# Mutations at the interface of an antibody Fv and a PilZ domain-containing protein

A loop proline, met by aromatic rings from both antibody chains, marks the modelled binding site on the target, a PilZ domain-containing protein from Acidobacteriota. All structures and binding effects described here are computed, and none is measured experimentally.

Target sequence: MRSGSQKKRFHRRYPTTGRFSGSQLPLHPSQPKSRAIEGKVRDISDGGFCVIAPHAPETSGLLQGRLLFPRMPAQIPTLVQVRWVEHAPSGPNYRIGLQYVI

Starting Fv: VH: QVQLVQSGAEVKKPGSSVKVSCKASGYTFTNAHISWVRQAPGQGLEYLGYIDPSVGYINYNDKFKGRVTITADKSTSTAYMELSSLRSEDTAVYYCARLVFTIDGESDFVWGQGTMVTVSS VL: DVVMTQSPLSLPVTLGQPASISCRSSQSLLDFFEDNQLYWFQQRPGQSPRRLIYKASNRASGVPDRFSGSGSGTDFTLKISRVEAEDVGVYYCMQAVHLPFTFGQGTKLEIK

A model of the two together, with the target as the first chain:
């Protein structure tokens, strides 16, 4: 027995071709610089966005970075807080939830 | 200048366990994955699993289900692989490798020197 | 598991001649980022593997330009334009898009 499906009228997403590049802000001045987090942007909303990336930031950290969209000459600076990190369903990738601070 | 230095060769009896260490230097330990790969004499390469020290995520190859344990100690920049219930077919060189995956840059794969584990009789 | 098939498994070559090694995967190696996660390693006798090619076609730092990689999806090739004595060893392809990571069987390159 199969249940039917229902359509939703409000499934609008931002372009999936957006990119994010950001660095985790160090807690102490003597700490070595962390690797930049680079990934594809997904699920952009008023409060933040999700990034798919091959490397994960430390949890609860702040990232200072830039959003890049195709055909735009300018990068959009952003400061975000890491809200969650989870392993993506396939491959050595992560889904990273980021919340705007500014 | 990135180096992975592994612990020395081991001779083990069947049914025992072995724990191989992999000391990393020349980079920030949490910026890369550490993978474990083995090579039986005269054979090809076989993936065991990896650890991401930044978040503690571990992937295991299901072929070794329940026999492999991978850990890392951030304070010493050292990864470990333990193989339990050893059998003669576990005789191999065990490698650790630093894996860096990038989107726009060079992905990097640096291998340790290998650790020979011999499981005898 | 993704099966990686190399051919030939044994490759005798005359010094200075070209060599070509094929690697075929049972599934596409194109990842979410539209990169082919196919890697080539060289293992000289008695040594650890060393990097040659990343993402199907990019030479790793320090690798001579006589090495080149090509291919996309499921079919990949490593070429050596002019084989030198130091190129003796076993060559492996590896996929890094599907877990577990898997290797080809290896191709042993020997000088005739």
């Amino acid at each position: 027995m199969r249940s039917g499906s229902q359509k939703k009228r409000f499934h609008r997403r931002y372009p999936t071709t957006g990119r994010f590049s950001g660095s985790q802000l160090p807690l102490h001045p003597s700490q070595p610089k962390s690797r930049a987090i680079e990934g594809k942007v997904r699920d952009i909303s008023d409060g933040g966005f999700c990034v798919i990336a091959p490397h994960a930031p430390e949890t609860s950290g702040l990232l200072q970075g830039r959003l890049l969209f195709p055909r735009m000459p300018a990068q959009i600076p952003t400061l975000v807080q890491v809200r969650w990190v989870e392993h993506a369903p396939s491959g050595p990738n992560y889904r990273i939830g980021l919340q705007y601070v500014i | 200048q990135v180096q992975l230095v592994q612990s020395g060769a081991e001779v083990k009896k069947p049914g025992s366990s072995v724990k191989v260490s992999c000391k990393a230097s020349g980079y920030t330990f949490t910026n890369a994955h550490i993978s474990w790969v083995r090579q039986a004499p005269g054979q090809g390469l076989e993936y065991l699993g990896y650890i991401d020290p930044s978040v503690g995520y571990i992937n295991y190859n299901d072929k070794f289900k329940g026999r492999v344990t991978i850990t890392a100690d951030k304070s010493t920049s050292t990864a470990y692989m333990e193989l339990s219930s050893l059998r003669s077919e576990d005789t191999a060189v065990y490698y650790c490798a630093r894996l860096v995956f990038t989107i726009d840059g060079e992905s990097d794969f640096v291998w340790g020197q290998g650790t020979m584990v011999t499981v005898s009789s | 598991d993704v099966v990686m098939t190399q051919s030939p498994l044994s490759l005798p070559v005359t010094l200075g001649q070209p060599a070509s090694i094929s690697c075929r995967s049972s599934q596409s190696l194109l990842d979410f980022f539209e990169d082919n996660q196919l890697y080539w390693f060289q293992q000289r006798p008695g040594q650890s593997p060393r990097r040659l090619i990343y993402k199907a076609s990019n030479r790793a730092s320090g690798v001579p330009d006589r090495f080149s990689g090509s291919g996309s999806g499921t079919d990949f090739t490593l070429k050596i334009s002019r084989v030198e004595a130091e190129d003796v060893g076993v060559y492996y392809c590896m996929q890094a898009v599907h877990l577990p990571f898997t290797f080809g069987q290896g191709t042993k390159l020997e000088i005739k």

Numbering is sequential along each chain. Antibody residues are labelled heavy or light, and all others, including that proline, Pro92, belong to the target. Each variant is compared with the parent sequence, the best design up to that point.

## CDR-L1 and CDR-H1

The first variant carries light E34D, at a glutamate that only grazes target Lys40. Here the mutation keeps predicted binding steady, and it is not retained. Aspartate is equally peripheral, which suggests that neither acid forms a useful ion pair.

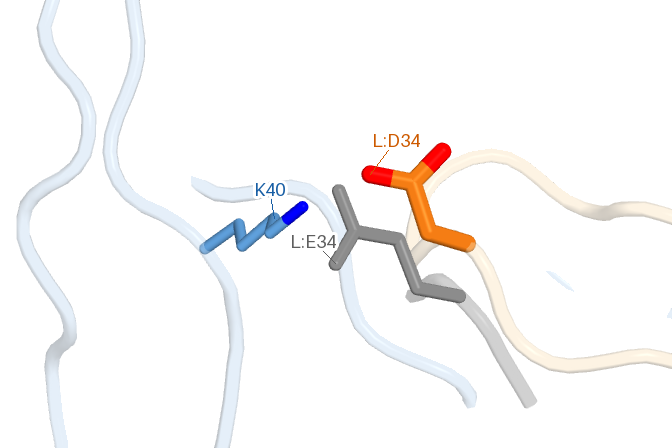
Light E34D beside target Lys40, with the old side chain in gray, the new one in orange and the target in blue. Dashes in these pictures mark polar contacts in a single prediction; the text goes by what most predictions agree on, which may be fewer bonds.

Heavy H33M replaces a histidine in marginal contact with Pro54, His55, Pro92 and Tyr94. In the model, it makes the Fv bind more strongly and enters the parent sequence. Methionine packs against Pro92, while heavy Ser54 and heavy Phe101 gain hydrogen bonds to Ala56 and Arg35, respectively. A flexible, nonpolar side chain plausibly adapts well to the proline ring.

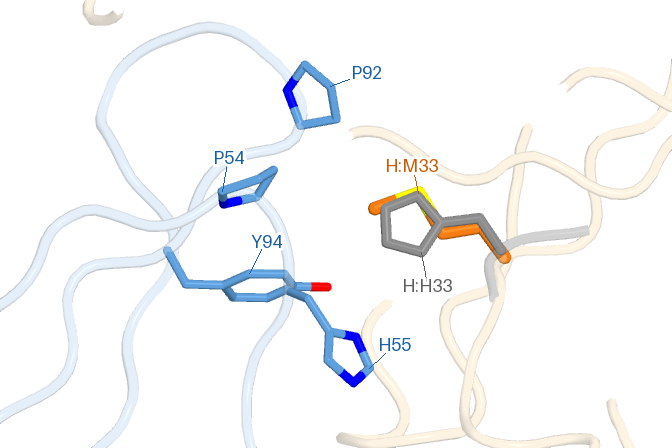
Heavy H33M with target Pro54, His55, Pro92 and Tyr94.

Heavy M33V + light F32K + light V97N is examined next. Heavy Met33 rests on Pro92, light Phe32 covers Lys40, Arg42 and Ile52, and light Val97 skims Ser90 and Gly91. Predicted binding is greatly diminished, and the variant is discarded. The complex cannot be modelled reliably, so its contacts are unknown. A lysine near Lys40 and Arg42 could be repelled, but no mutation is isolated.

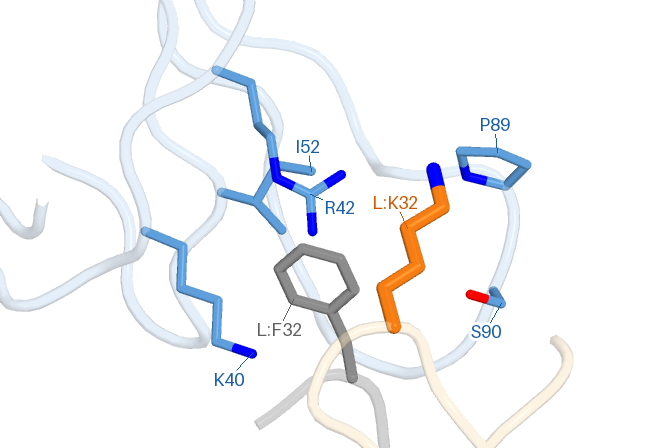
Light F32K with target Lys40, Arg42, Ile52, Pro89 and Ser90.

Heavy M33Y exchanges the methionine on Pro92 for an aromatic ring. This is expected to leave the Fv binding less tightly, so methionine stays. Tyrosine hydrogen-bonds to the backbone of Pro54 and Pro92 and lies against His55 and Pro92. Elsewhere, a hydrogen bond to His55 appears, but those to Ala56, Arg35 and Lys40 disappear. Accommodating the ring may disturb the neighbouring loops in this background.

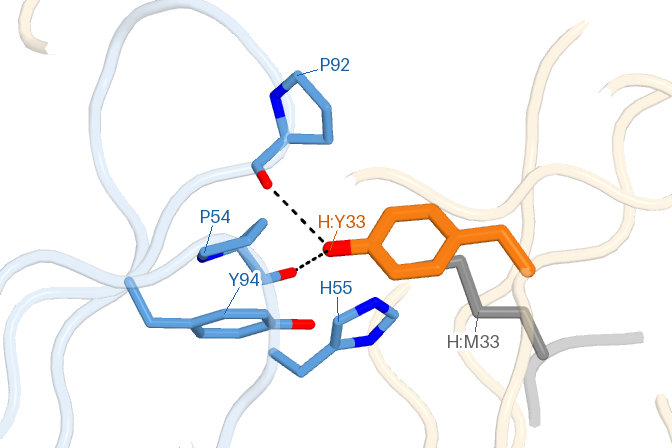
Heavy M33Y with target Pro54, His55, Pro92 and Tyr94.

## CDR-H2 and its surroundings

Heavy T28F + heavy Y57R + light F101W alters a threonine at the fringe of Pro32 and Lys33, a tyrosine on His87 and a phenylalanine on Pro92. Here the combination sharply lowers predicted binding and is dropped. Arginine hydrogen-bonds to His87 and nearby backbone, tryptophan remains on Pro92, and heavy Phe28 hardly reaches the target. Heavy Phe101 loses its bond to Arg35 and light Phe33 leaves Asn93, but these changes do not readily explain so large a decline.

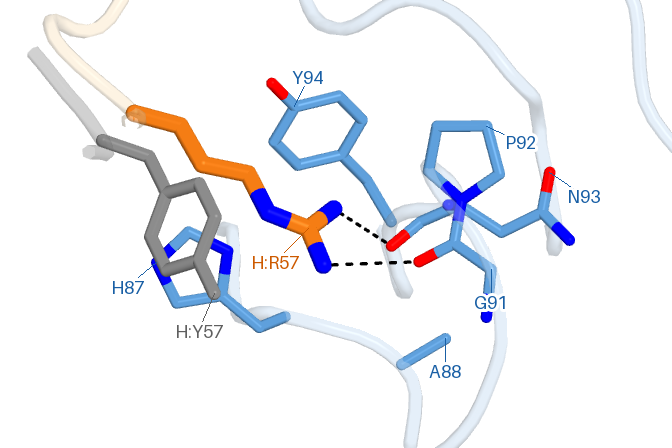
Heavy Y57R with target His87, Gly91, Pro92, Asn93 and Tyr94.

In heavy S54R + heavy Y57R + light F32Y, the outgoing serine bonds to the Ala56 backbone, the tyrosine lies on His87, and the phenylalanine covers Lys40, Arg42 and Ile52. In the model, the set gives the Fv a firmer hold, and all three mutations join the parent sequence. Heavy Arg54 keeps the Ala56 bond and extends along Pro57 and Glu58, where its charge may help. Heavy Arg57 packs against His87, Pro92 and Tyr94 and hydrogen-bonds to His87 and the loop backbone. Light Tyr32 stays on Lys40 and Ile52.

The credit cannot be divided. However, since heavy Arg57 is tolerated here, heavy T28F or light F101W becomes the likelier source of the preceding loss.

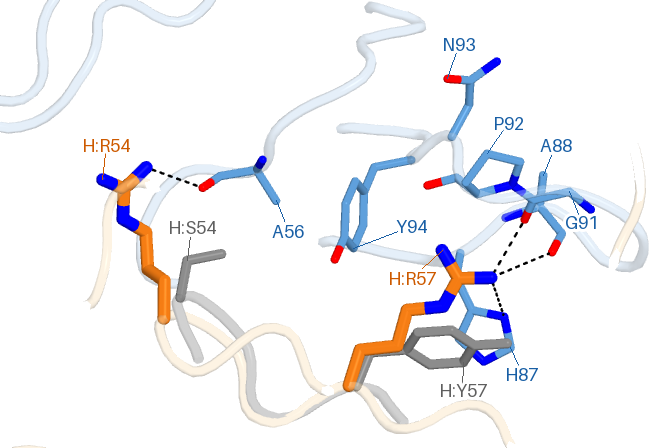
Heavy Y57R and heavy S54R with target Ala56, His87, Pro92 and Tyr94.

Heavy R54L + light E34D + light H98Q replaces the arginine bonded to Ala56, along with residues that brush Lys40 and Ser90. Computed binding is much diminished, and the parent sequence stands. Leucine contacts Arg35, Pro57 and Glu58, but its side chain cannot hydrogen-bond to Ala56. That loss is a plausible cause, since light E34D alone is neutral in the starting Fv, although light H98Q may contribute.

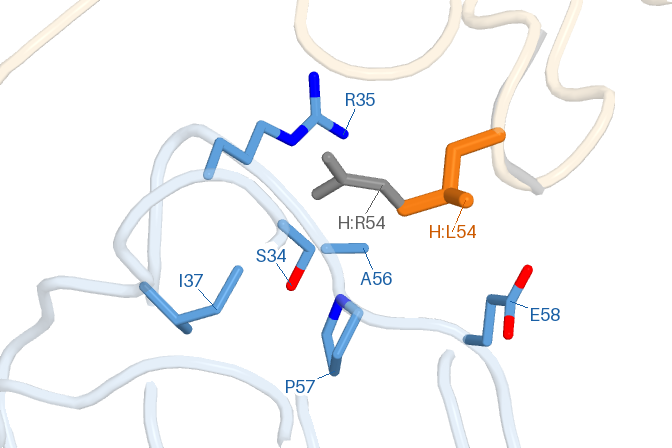
Heavy R54L with target Arg35, Ala56, Pro57 and Glu58.

## The surface around target Pro54 and Pro92

Heavy M33Y is now applied to a parent sequence whose methionine only skirts Pro54, Pro92 and Tyr94. It is predicted to leave the Fv binding about as tightly, and is not adopted. Tyrosine again bonds to the backbone of Pro54 and Pro92, this time with no contacts lost elsewhere. Its effect appears to depend on the surrounding residues.

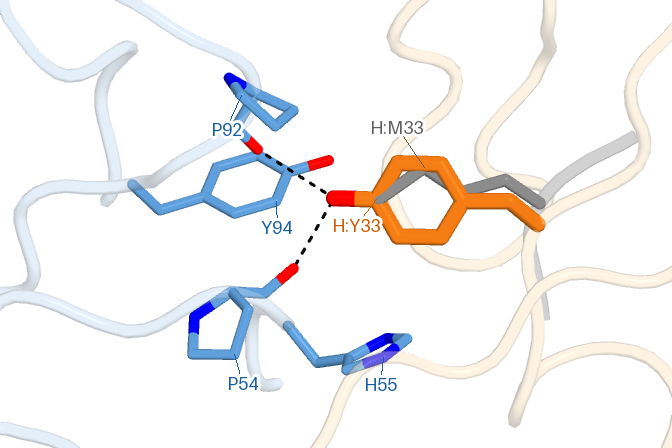
Heavy M33Y among target Pro54, His55, Pro92 and Tyr94.

Heavy N31G + light F33L + light V97A shrinks three side chains. Heavy Asn31 engages Ser34 and Arg35, light Phe33 spans Lys40, Ile52, Ala53, Pro54 and Asn93, and light Val97 sits loosely by the Pro92 loop. Here the set lowers predicted binding substantially and is rejected. Leucine reaches only Lys40 and Ile52, glycine gives up the asparagine's packing, and alanine gains a main-chain hydrogen bond with Gly91. Poorer coverage of the nonpolar patch from Ile52 to Pro54 is a likely contributor.

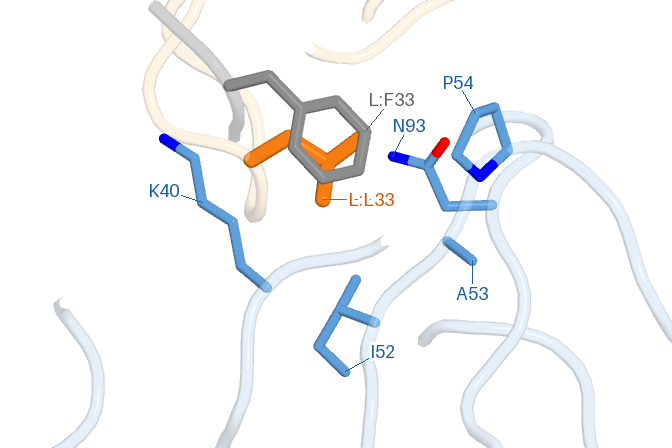
Light F33L with target Lys40, Ile52, Ala53, Pro54 and Asn93.

Heavy M33Y + light N36Y + light V97A changes a methionine and a valine that both graze the Pro92 loop, plus an asparagine with no persistent target contact. In the model, the combination renders binding stronger and is carried forward. Heavy Tyr33 bonds to the backbone of Pro54 and Pro92 and packs against His55 and Pro92. The main chain of light Ala97 bonds to Ser90 and Gly91, and heavy Tyr50 and heavy Phe101 close onto Pro92.

Because heavy M33Y alone is neutral in this background, the gain seems to need at least one light mutation. Alanine may let the target loop approach, while any effect of light Tyr36, still out of steady contact, is presumably indirect.

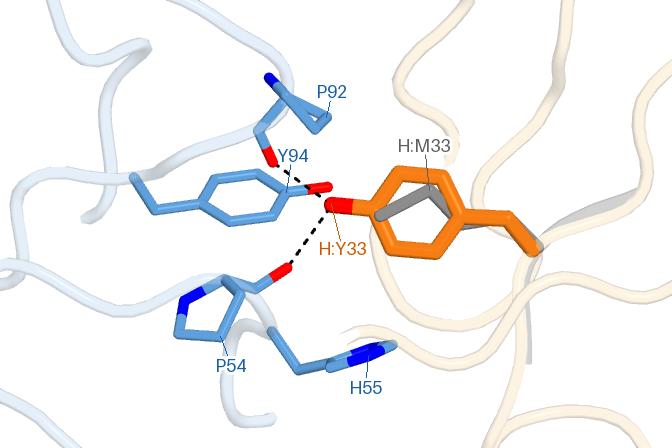
Heavy M33Y beside target Pro54, His55, Pro92 and Tyr94.

## The flanks at target Arg35 and His87

Heavy N31E is examined at an asparagine that lies against Ser34 and Arg35 and bonds to the latter's backbone. Predicted binding is essentially unaffected, and asparagine is kept. Glutamate reproduces these contacts without forming a salt bridge to Arg35, which may be why its charge adds nothing.

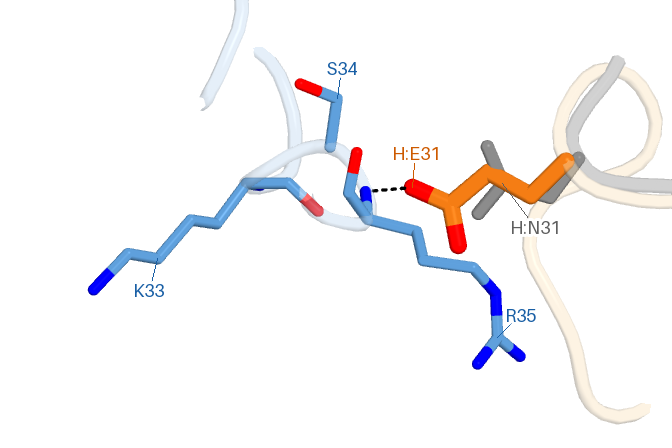
Heavy N31E with target Lys33, Ser34 and Arg35.

Heavy R57L removes an arginine that packs against His87 and Tyr94 and hydrogen-bonds to His87 and the Asn93 backbone. The Fv is expected to bind less tightly, so the mutation is set aside. Leucine preserves the packing without the hydrogen bonds, and light Tyr32 and light Ala97 lose hold of Ser90. A branched aliphatic group may suit His87 less well than a flat guanidinium group or ring.

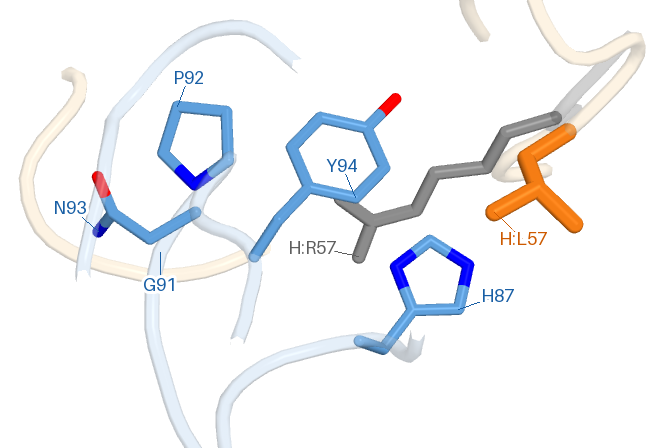
Heavy R57L with target His87, Pro92, Asn93 and Tyr94.

## The target segment from His87 to Tyr94

In heavy V100I + light Y32F + light A97L, the original valine scarcely meets Arg35 and His55. The tyrosine contacts Lys40, Ile52, Ala88 and Asn93 and bonds to the Ser90 backbone, and the alanine bonds to Ser90 and Gly91. Here the mutations lower computed binding and are not kept. Lacking the hydroxyl, light Phe32 leaves the Ser90 loop and settles on Lys40, Arg42 and Ile52. Light Leu97 keeps only the Gly91 bond. Looser contact with this loop may outweigh the new packing of heavy Ile100 on Arg35.

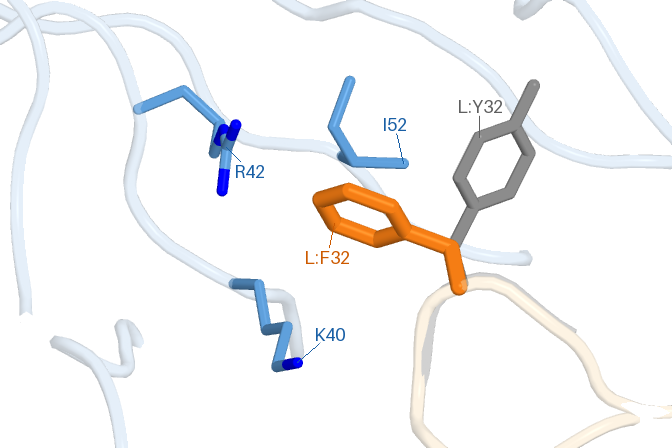
Light Y32F with target Lys40, Arg42 and Ile52, the old Fv superimposed on the new pose.

Heavy R57F puts a ring in place of the arginine that engages His87, Asn93 and Tyr94. In the model, the Fv binds about as strongly as before, and arginine remains. Phenylalanine lies on His87, and heavy Tyr50 gains a hydrogen bond to that histidine. The Ser90 contacts vanish just as with leucine, so their loss need not weaken predicted binding. A planar side chain at His87 may matter more than the arginine's own hydrogen bonds.

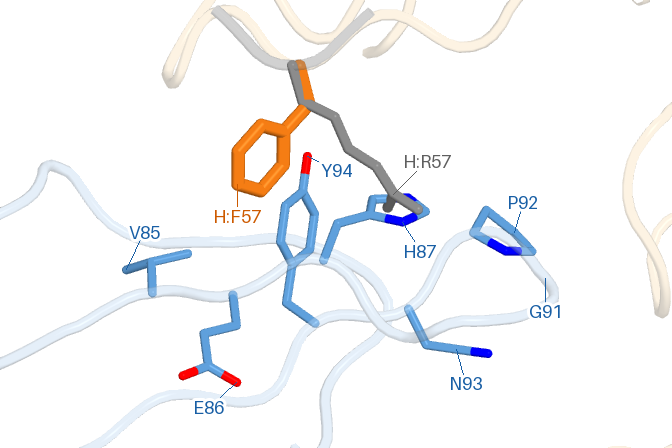
Heavy R57F with target His87, Pro92, Asn93 and Tyr94.

Light Y32F + light A97V + light H98Q replaces the tyrosine and alanine bonded to Ser90, together with a histidine at the edge of Ser90 and Gly91. Predicted binding is diminished, and the parent sequence is unchanged. Light Phe32 again moves toward Arg42, light Val97 lacks the alanine's main-chain bonds, and light Gln98 stays marginal. Removing the hydroxyl while enlarging light residue 97 again appears unfavourable, though the effects are not separated.

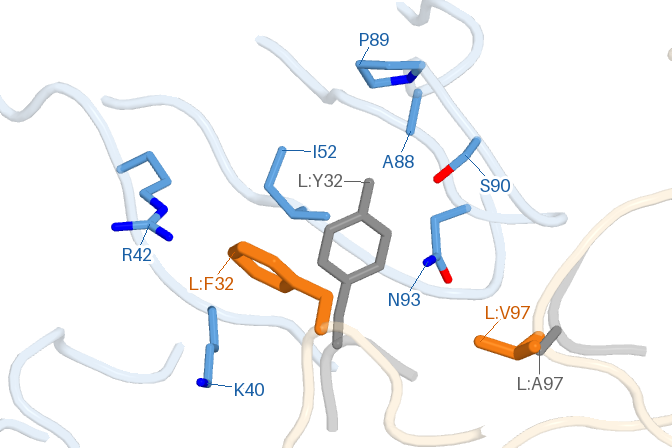
Light Y32F and light A97V with target Lys40, Arg42, Ile52, Ser90 and Asn93.

## CDR-H3 and the light-chain loops

Heavy F101V + light F33E + light L99K alters three nonpolar residues. Heavy Phe101 rests on Pro54 and Pro92, light Phe33 on Lys40, Ile52, Ala53 and Pro54, and light Leu99 on Gly91. The set is predicted to leave the Fv binding far less tightly, and is discarded. The Fv shifts on the target, glutamate forms a salt bridge with Lys40, lysine bonds to the backbone of Ala88 and Gly91, and valine reaches only Pro92. The new polar contacts apparently cannot replace the aromatic cover over Pro54.

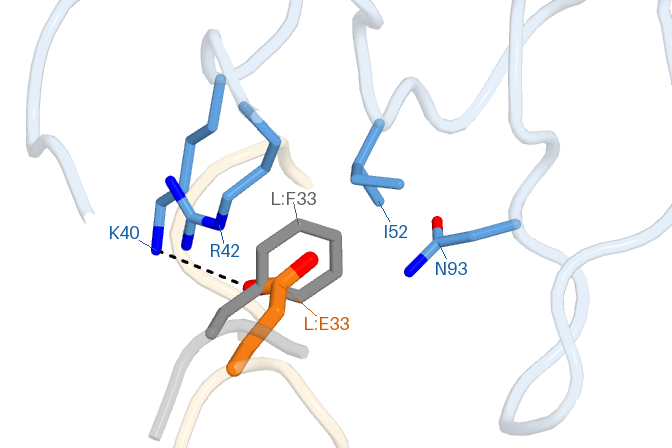
Light F33E with target Lys40, Arg42, Ile52 and Asn93, the old Fv superimposed on the new pose.

## The interface as a whole

The best design carries heavy H33Y + S54R + Y57R and light F32Y + N36Y + V97A. Its interface is modelled with confidence, and its predicted binding is far stronger than that of the starting Fv.

Final Fv: VH: QVQLVQSGAEVKKPGSSVKVSCKASGYTFTNAYISWVRQAPGQGLEYLGYIDPRVGRINYNDKFKGRVTITADKSTSTAYMELSSLRSEDTAVYYCARLVFTIDGESDFVWGQGTMVTVSS VL: DVVMTQSPLSLPVTLGQPASISCRSSQSLLDYFEDYQLYWFQQRPGQSPRRLIYKASNRASGVPDRFSGSGSGTDFTLKISRVEAEDVGVYYCMQAAHLPFTFGQGTKLEIK

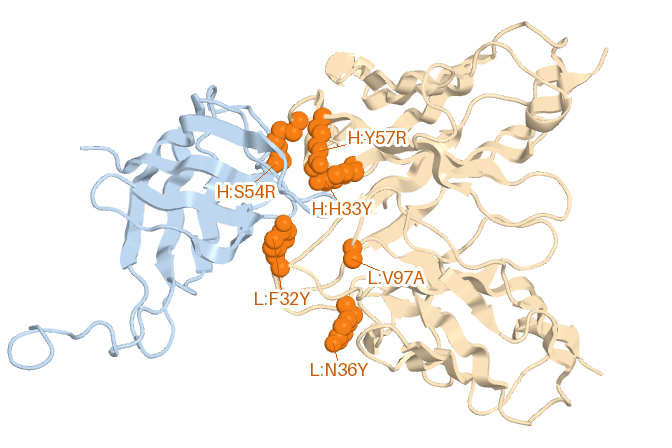
The final complex, with the target in pale blue, the Fv in pale orange and side chains that differ from the start as orange spheres.

The predictions favour an aromatic core over target Ile52, Pro54 and Pro92, supplied by light Phe33, heavy Phe101, heavy Tyr50 and light Phe101. Heavy position 33 suits methionine or, with compatible neighbours, a tyrosine that reaches the target backbone. Around this core they favour a hydrogen-bonding side chain at heavy 54 for Ala56, a planar one such as arginine or phenylalanine at heavy 57 for His87, and tyrosine at light 32 paired with alanine at light 97 along the Ser90 loop.

They disfavour leucine at heavy 57 and, on the evidence of combined mutations only, leucine at heavy 54, lysine at light 32, and smaller or charged replacements for light Phe33 and heavy Phe101. Placing an acid beside target Lys40 or Arg35 brings no predicted gain in these variants, and new polar contacts look most useful when the packing around the prolines is preserved.